# Tuning a nanobody against peptide deformylase

The starting design is a 126-residue nanobody (VHH) with no reliable modelled position on its target, a peptide deformylase from the PVC group of bacteria. All structures and effects below are computed predictions, plausible but not verified by experiment.

Target sequence: MKRAVTTYGDPVLRVKAEPVGAITGEIRGLAAEMLDVLRAANGLGLAAQQVGETCAMCIIEVKPEYDVSTRGGPRENPDVTMPMFMINPSIHEATGSVVREEGCLSFPEIFVPITRAEEITVTYRDLDGSNRNVRARGLLARAIQHEVDHLNGVLLVDRMPVVKRISLAGRLKRLRKETAARAKSG

Starting nanobody: EVQLVESGGGLVQPGGSLRLSCAASGFSIGGSYLIHWVRRAPGKGEELVARIYAKYGDTYYADSVKGRFTISADISKNTAYLQMNSLRVEDTAVYYCARTDEDFRDIPDPELAEHWGQGTLVTVSS

Folding the sequences together gives this model.
Amino acid sequence: MKRAVTTYGDPVLRVKAEPVGAITGEIRGLAAEMLDVLRAANGLGLAAQQVGETCAMCIIEVKPEYDVSTRGGPRENPDVTMPMFMINPSIHEATGSVVREEGCLSFPEIFVPITRAEEITVTYRDLDGSNRNVRARGLLARAIQHEVDHLNGVLLVDRMPVVKRISLAGRLKRLRKETAARAKSG
Amino acid sequence: EVQLVESGGGLVQPGGSLRLSCAASGFSIGGSYLIHWVRRAPGKGEELVARIYAKYGDTYYADSVKGRFTISADISKNTAYLQMNSLRVEDTAVYYCARTDEDFRDIPDPELAEHWGQGTLVTVSS
Repeated sequence: MKRAVTTYGDPVLRVKAEPVGAITGEIRGLAAEMLDVLRAANGLGLAAQQVGETCAMCIIEVKPEYDVSTRGGPRENPDVTMPMFMINPSIHEATGSVVREEGCLSFPEIFVPITRAEEITVTYRDLDGSNRNVRARGLLARAIQHEVDHLNGVLLVDRMPVVKRISLAGRLKRLRKETAARAKSG
Repeated sequence: EVQLVESGGGLVQPGGSLRLSCAASGFSIGGSYLIHWVRRAPGKGEELVARIYAKYGDTYYADSVKGRFTISADISKNTAYLQMNSLRVEDTAVYYCARTDEDFRDIPDPELAEHWGQGTLVTVSS
């Protein structure tokens, strides 16, 4: 079953996620749907709001070959396996600062510089119910921060430099109108 | 076949200028692609220098080159350019042109680029 990715202008993207209590069959089913959507979009992460749900769950899939700071270099996070199913994630011990460009499936064709912590600790529940504690850096750390932002209703437009937001104003307005139009015809 | 060919490198004194070219073939740089200039200094890793999304004219610059370097594109010539002014010794590097495809959702990082040029050497020395 394929769900559409919600785009900027959809109110669900601004809803703060509700914590997940029991990991039910419905939650496991949603996780499977989200993974299918993520892979079909060739993305590195996806949050529940991006498929129209408001539970505190996101998925990260940073393939080993992408887990590098330079081409052909060693993995930044060699002990982390993919995909990461993250239920009720919480970021701690954020250190360092890096500016890299980010995109988002909810903002088609928009890529902007975003400041993120270089290294973070994240705690979460896995789909099997296990509590996890992961220290992440590099691309993985940036991807986790991006998806946790979604769970808090925080979007790229909130993080991008003011100059970029001004220069993109027309494109962002057009995107919101397109999102509203799809909602009416659906 | 997608190809990217860099040119314009050479030896220049500090404070001088150079203009690098990245001639693209097998695709239009006016499409939904990101074109990056990336440099590798001796003994160092790769550093993103500048990026352009020519379709919209969107640009990005590393802090180390802001105000000195300008990226541009001429879609009719299918070529991206890097104008380098006020060059410093630390700008000495091999400069590569790279393309990131539109279907990367989250990260337009050059480490994920599948198409790279062979590089052009820039040496800044007195």

Numbering runs sequentially along each chain, not by an antibody scheme. Target residues are always marked as such, and all others belong to the binder. Each step mutates the best design so far, called the reference, and is judged against it.

## Step 1: Y53A + D109N

When Y53A + D109N is applied, contact with the target should weaken. The pair removes an aromatic ring from CDR2 and a negative charge from CDR3. Neither version docks convincingly, so contacts cannot explain the drop, and the start remains the reference.

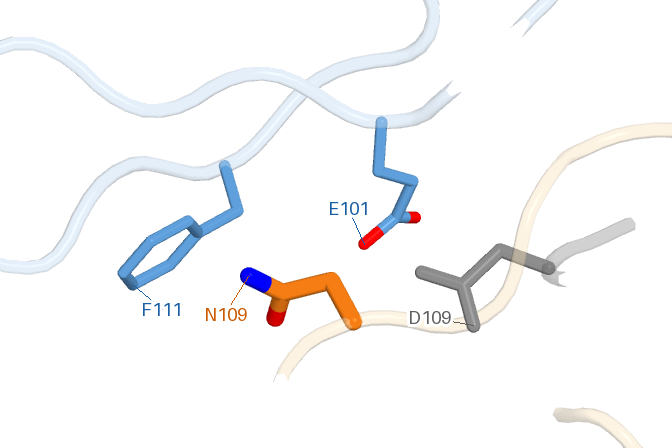
D109N with target E101 and F111, the old binder overlaid on the new pose (old side chain gray, new orange, target residues blue). In every panel, a dashed line is a polar contact in that particular model; the discussion ignores those that don't recur across predictions.

## Step 2: R105L + I107E

Status of R105L + I107E: predicted affinity diminished versus the reference. CDR3 loses a positive charge and gains a negative one. The placement is still too uncertain to blame either mutation, and both are dropped.

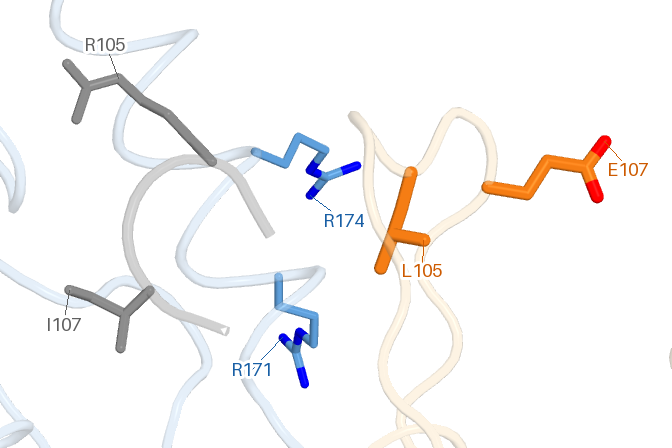
R105L + I107E with target R171 and R174, the old binder overlaid on the new pose.

## Step 3: Y56R + T59Q

After Y56R + T59Q, the binder is expected to hold the target more loosely than the reference does. CDR2 receives two long, flexible polar side chains, but there is again no trustworthy interface to interpret. The reference stays.

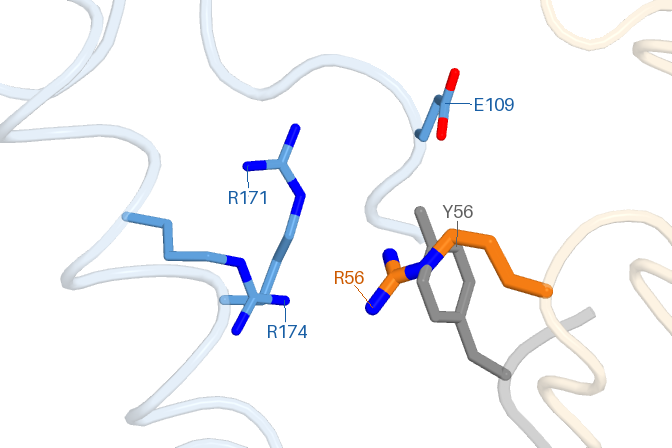
Y56R with target E109, R171 and R174.

## Step 4: I107M + E111V

When I107M + E111V is applied, contact with the target should strengthen greatly. The previously unsettled binder now has a defined pose. In CDR3, M107 nestles among target L44, E102, L139, A143 and H146, while V111 rests against target V68 and T70.

Flexible methionine plausibly suits that partly hydrophobic pocket, and valine offers a nonpolar surface in place of a charge. This step cannot divide the credit, and both mutations enter the new reference.

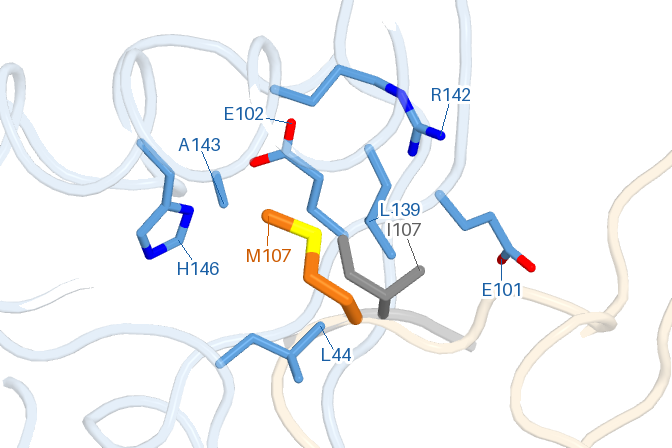
I107M with target L44, E101, E102, L139, R142, A143 and H146.

## Step 5: L34G

Status of L34G: predicted affinity sharply diminished. L34 in CDR1 leans on target F111, whereas glycine makes no lasting contact. Uncovering that ring probably costs hydrophobic packing, and glycine may also loosen the backbone. Leucine stays.

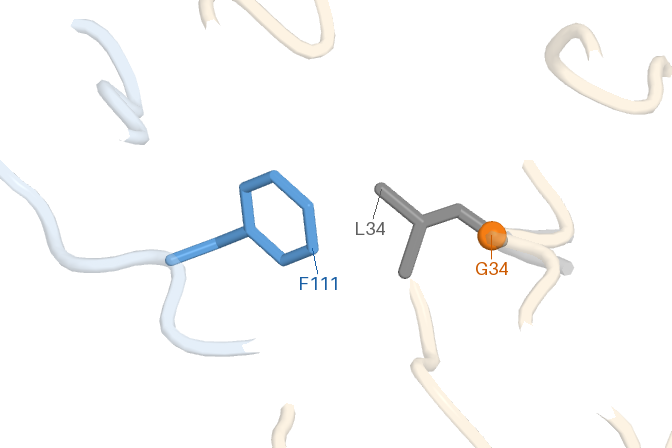
L34G with target F111.

## Step 6: L112W

After L112W, the modelled grip is looser than that of the reference. L112 in CDR3 touches target Y66, and tryptophan keeps that contact while reaching target L139. However, framework E46 loses its backbone hydrogen bond to target T70. The larger ring may shift the neighbouring interface, and it is not kept.

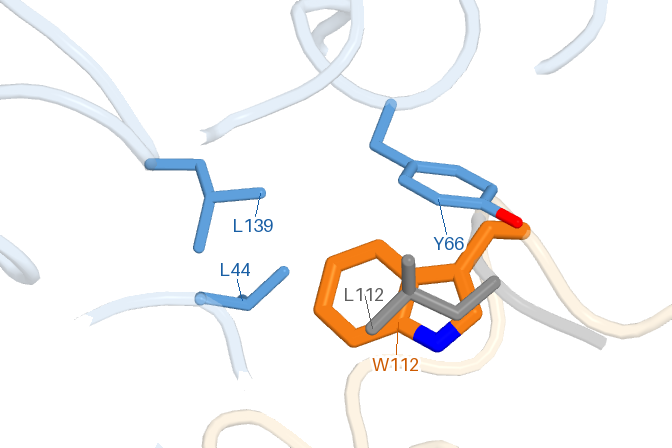
L112W with target L44, Y66 and L139.

## Step 7: E102A

With E102A applied, binding should strengthen. The binder's E102, in CDR3, has no consistent partner on the target, but alanine sits against target F111. A methyl group likely suits that aromatic neighbour better than a carboxylate, which is costly to shield from water. The gain comes even though D103 now approaches the like-charged target E109. E102A joins the reference.

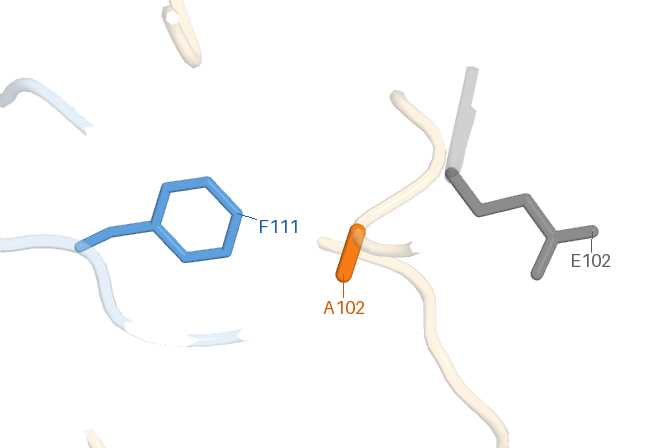
Binder mutation E102A with target F111.

## Step 8: P108K + L112F

Status of P108K + L112F: computed affinity diminished versus the reference. P108 in CDR3 contacts target E101, E102 and F111, and lysine retains only the last. F112 adds target L139 to the leucine's contacts, here target L44 and Y66.

Elsewhere, F104 gains target N42 and D103 moves away from target E109, but S32 loses its hydrogen bond to that glutamate and D106 parts from target L105. Either mutation could be responsible, and neither is kept.

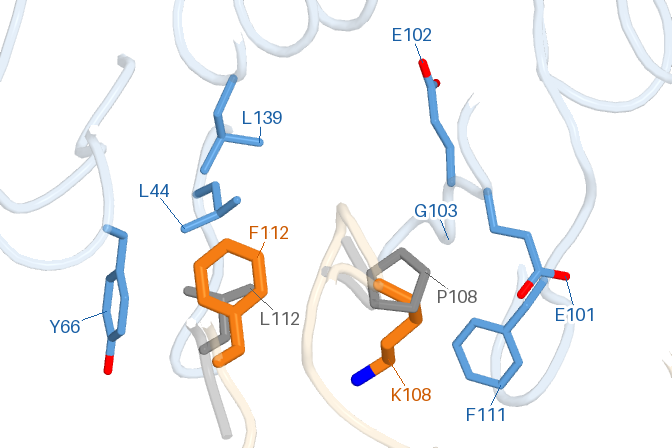
P108K + L112F with target L44, Y66, E101, E102, F111 and L139.

## Step 9: L34W

After L34W, the binder is predicted to hold on far more loosely. Tryptophan still meets target F111, but Y53 loses that ring and Y60 loses target P113. New contacts, including K55 with target E109, F104 with target Y66 and a backbone hydrogen bond between R105 and target G103, do not compensate.

Together with L34G, this suggests that the site needs a medium-sized side chain. Leucine remains.

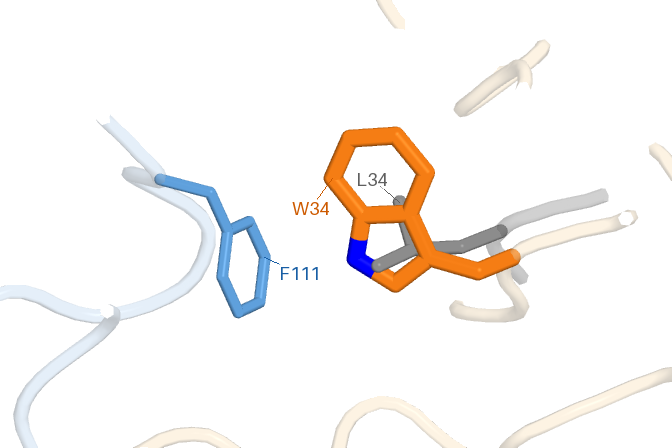
L34W with target F111.

## Step 10: R51T + F104Y

When R51T + F104Y is applied, binding should persist essentially unchanged. R51 in CDR2 forms a salt bridge with target E101, which threonine only grazes. In CDR3, either ring at 104 lies against target A41. The bridge may be worth little, or the two mutations may offset each other. The reference stands.

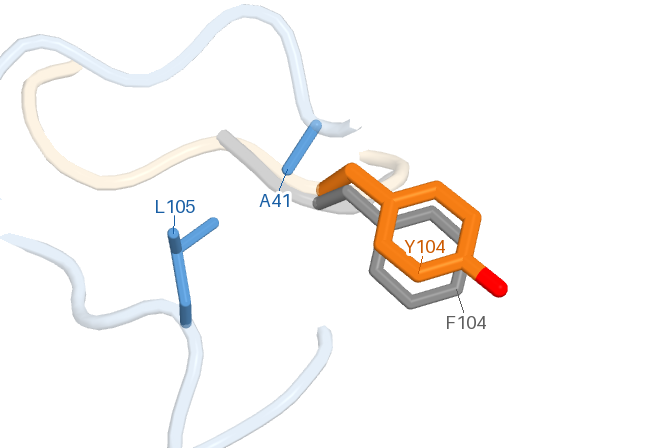
F104Y with target A41 and L105.

## Step 11: M107I

Status of M107I: predicted affinity diminished. Restoring the starting isoleucine preserves contact with target L44 and L139 but gives up target E102 and H146. This isolates one mutation from step 4 and supports keeping methionine, whose longer, unbranched chain seems to reach more of the pocket.

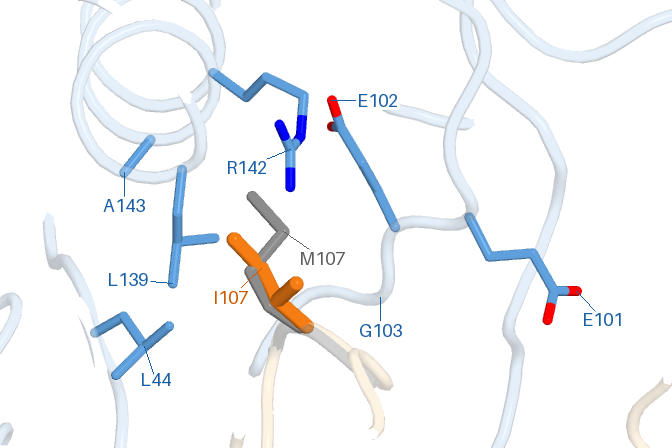
M107I with target L44, E101, E102, L139, R142 and A143.

## Step 12: L34I + D106W

After L34I + D106W, the expected hold is much looser than that of the reference. I34 still touches target F111. D106 in CDR3 hydrogen-bonds to the backbone of target L44 and G45, and tryptophan keeps only the second of these, along with the backbone pairing to target G103. Its packing shifts from target C104 and L105 toward target A143 and H146, and M107 loses that histidine.

A small carboxylate probably fits this loop better, despite the nearby target E147, although L34I may share the blame. Both are discarded.

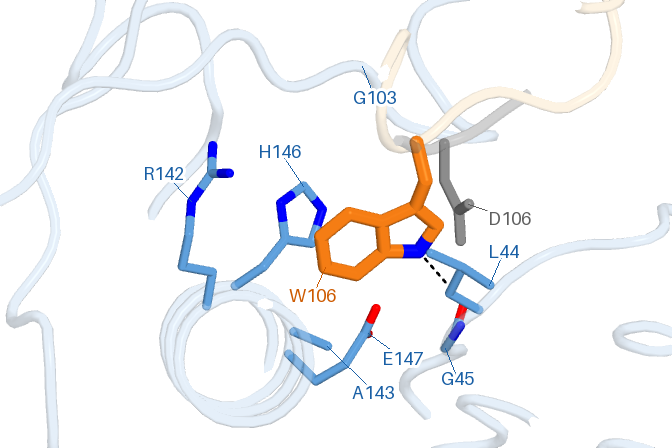
D106W with target L44, G45, G103, A143, H146 and E147.

## Step 13: R51H + P108R

When R51H + P108R is applied, contact with the target should weaken severely. H51 replaces the salt bridge to target E101 with a hydrogen bond and packing. R108 keeps the proline's contacts with target E101 and F111 but loses target E102. F104 gains target N42, while D106 loses target L105.

As in step 8, a long cation at 108 forms no salt bridge despite the acidic neighbours, though neither step tests it alone. The reference is unchanged.

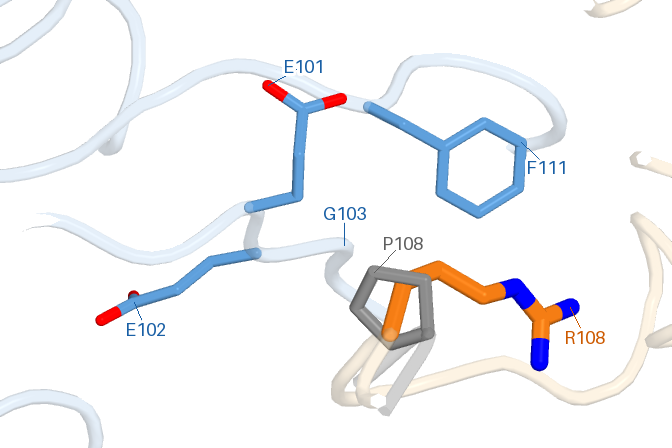
P108R with target E101, E102, G103 and F111.

## Step 14: P108T

Status of P108T: predicted affinity roughly retained. Threonine stays against target F111 and trades the proline's packing with target E101 and E102 for a hydrogen bond to the backbone of target E101. D106 loses touch with target C104. Another compact residue can apparently serve here, but the reference keeps proline.

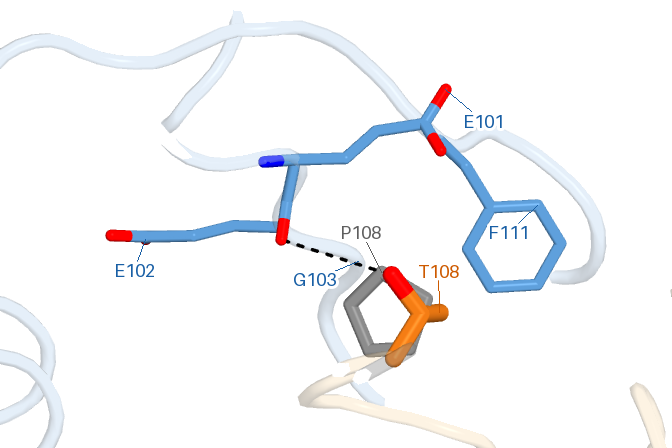
P108T with target E101, E102, G103 and F111.

## Step 15: T100L

After T100L, the binder is predicted to hold on more tightly than the reference does. Neither residue at this CDR3 position steadily touches the target, and D106 loses target L105, so contacts do not explain the gain. Leucine might support the loop from within. T100L is carried forward.

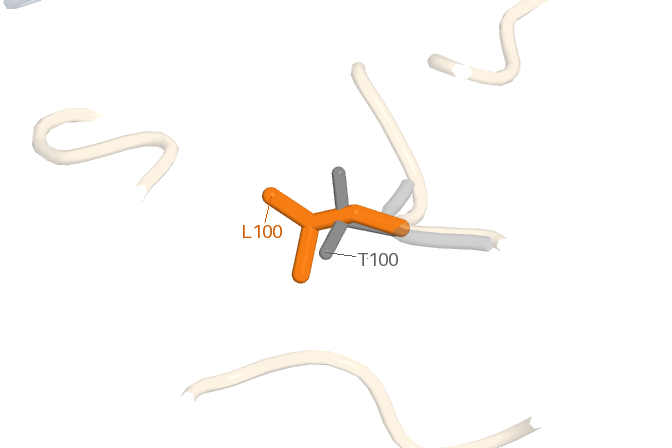
T100L, with no target residue close enough to draw.

## Step 16: D58Y + P108N

With D58Y + P108N applied, binding should weaken greatly. In CDR2, the salt bridge from D58 to target R171 gives way to tyrosine packing against target L168. N108 hydrogen-bonds to target E101 and keeps target F111 but loses target E102. D106 regains target L105, while E46 loses a hydrogen bond to the backbone of target R71.

Since 108 tolerates threonine, the lost salt bridge is a reasonable suspect, though an unproven one. Neither mutation is kept.

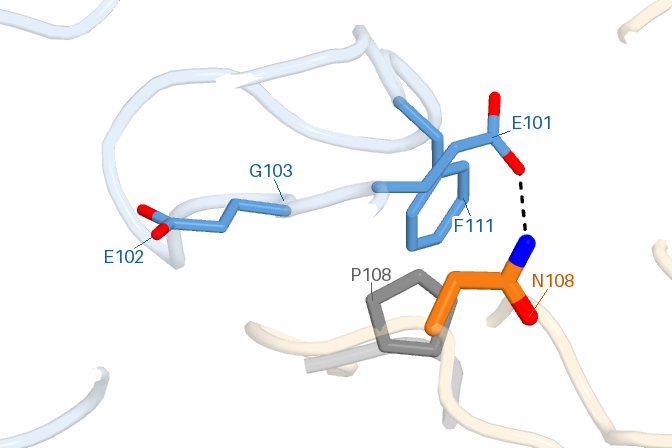
P108N with target E101, E102, G103 and F111.

## The resulting design and what the target wants

The best design overall carries T100L + E102A + I107M + E111V. It has a confidently modelled interface and is predicted to bind far better than the start.

Final nanobody: EVQLVESGGGLVQPGGSLRLSCAASGFSIGGSYLIHWVRRAPGKGEELVARIYAKYGDTYYADSVKGRFTISADISKNTAYLQMNSLRVEDTAVYYCARLDADFRDMPDPVLAEHWGQGTLVTVSS

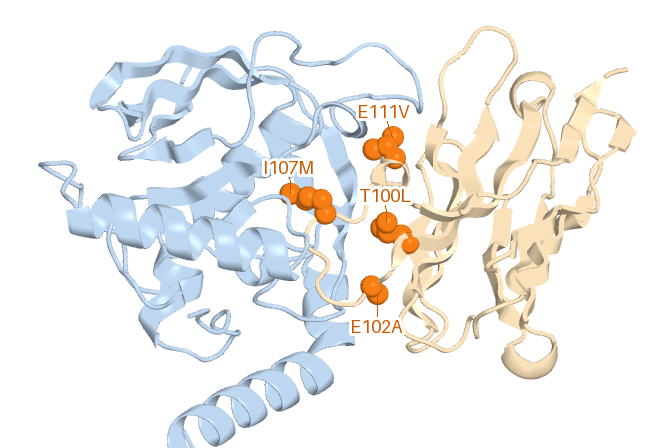
The whole final complex, with the target pale blue, the binder pale orange and the side chains that differ from the start as orange spheres.

The predictions favor an interface centred on CDR3. That means a small hydrogen-bond acceptor, D106, against the backbone of target L44 and G45, and a long, flexible hydrophobe, M107, between target L44, L139 and H146. A compact proline or threonine suits 108, and leucine is preferred to threonine at 100. V111 covers target V68, though it is never tested alone.

Around target F111, the predictions favor well-sized nonpolar residues: leucine at 34 and alanine at 102. Polar contacts complete the modelled interface, with S32, Y53, K55 and Y56 engaging target E109, and E46, D58 and D109 forming salt bridges with target R71, R171 and R142, respectively.

The clearest things to avoid are glycine or tryptophan at 34, tryptophan at 112, glutamate at 102 and isoleucine at 107. Paired mutations also argue, less firmly, against bulk at 106, long cations at 108 and removing the acid at 58. On this target, a larger side chain can add contacts and still lower predicted affinity, so check what its neighbours lose.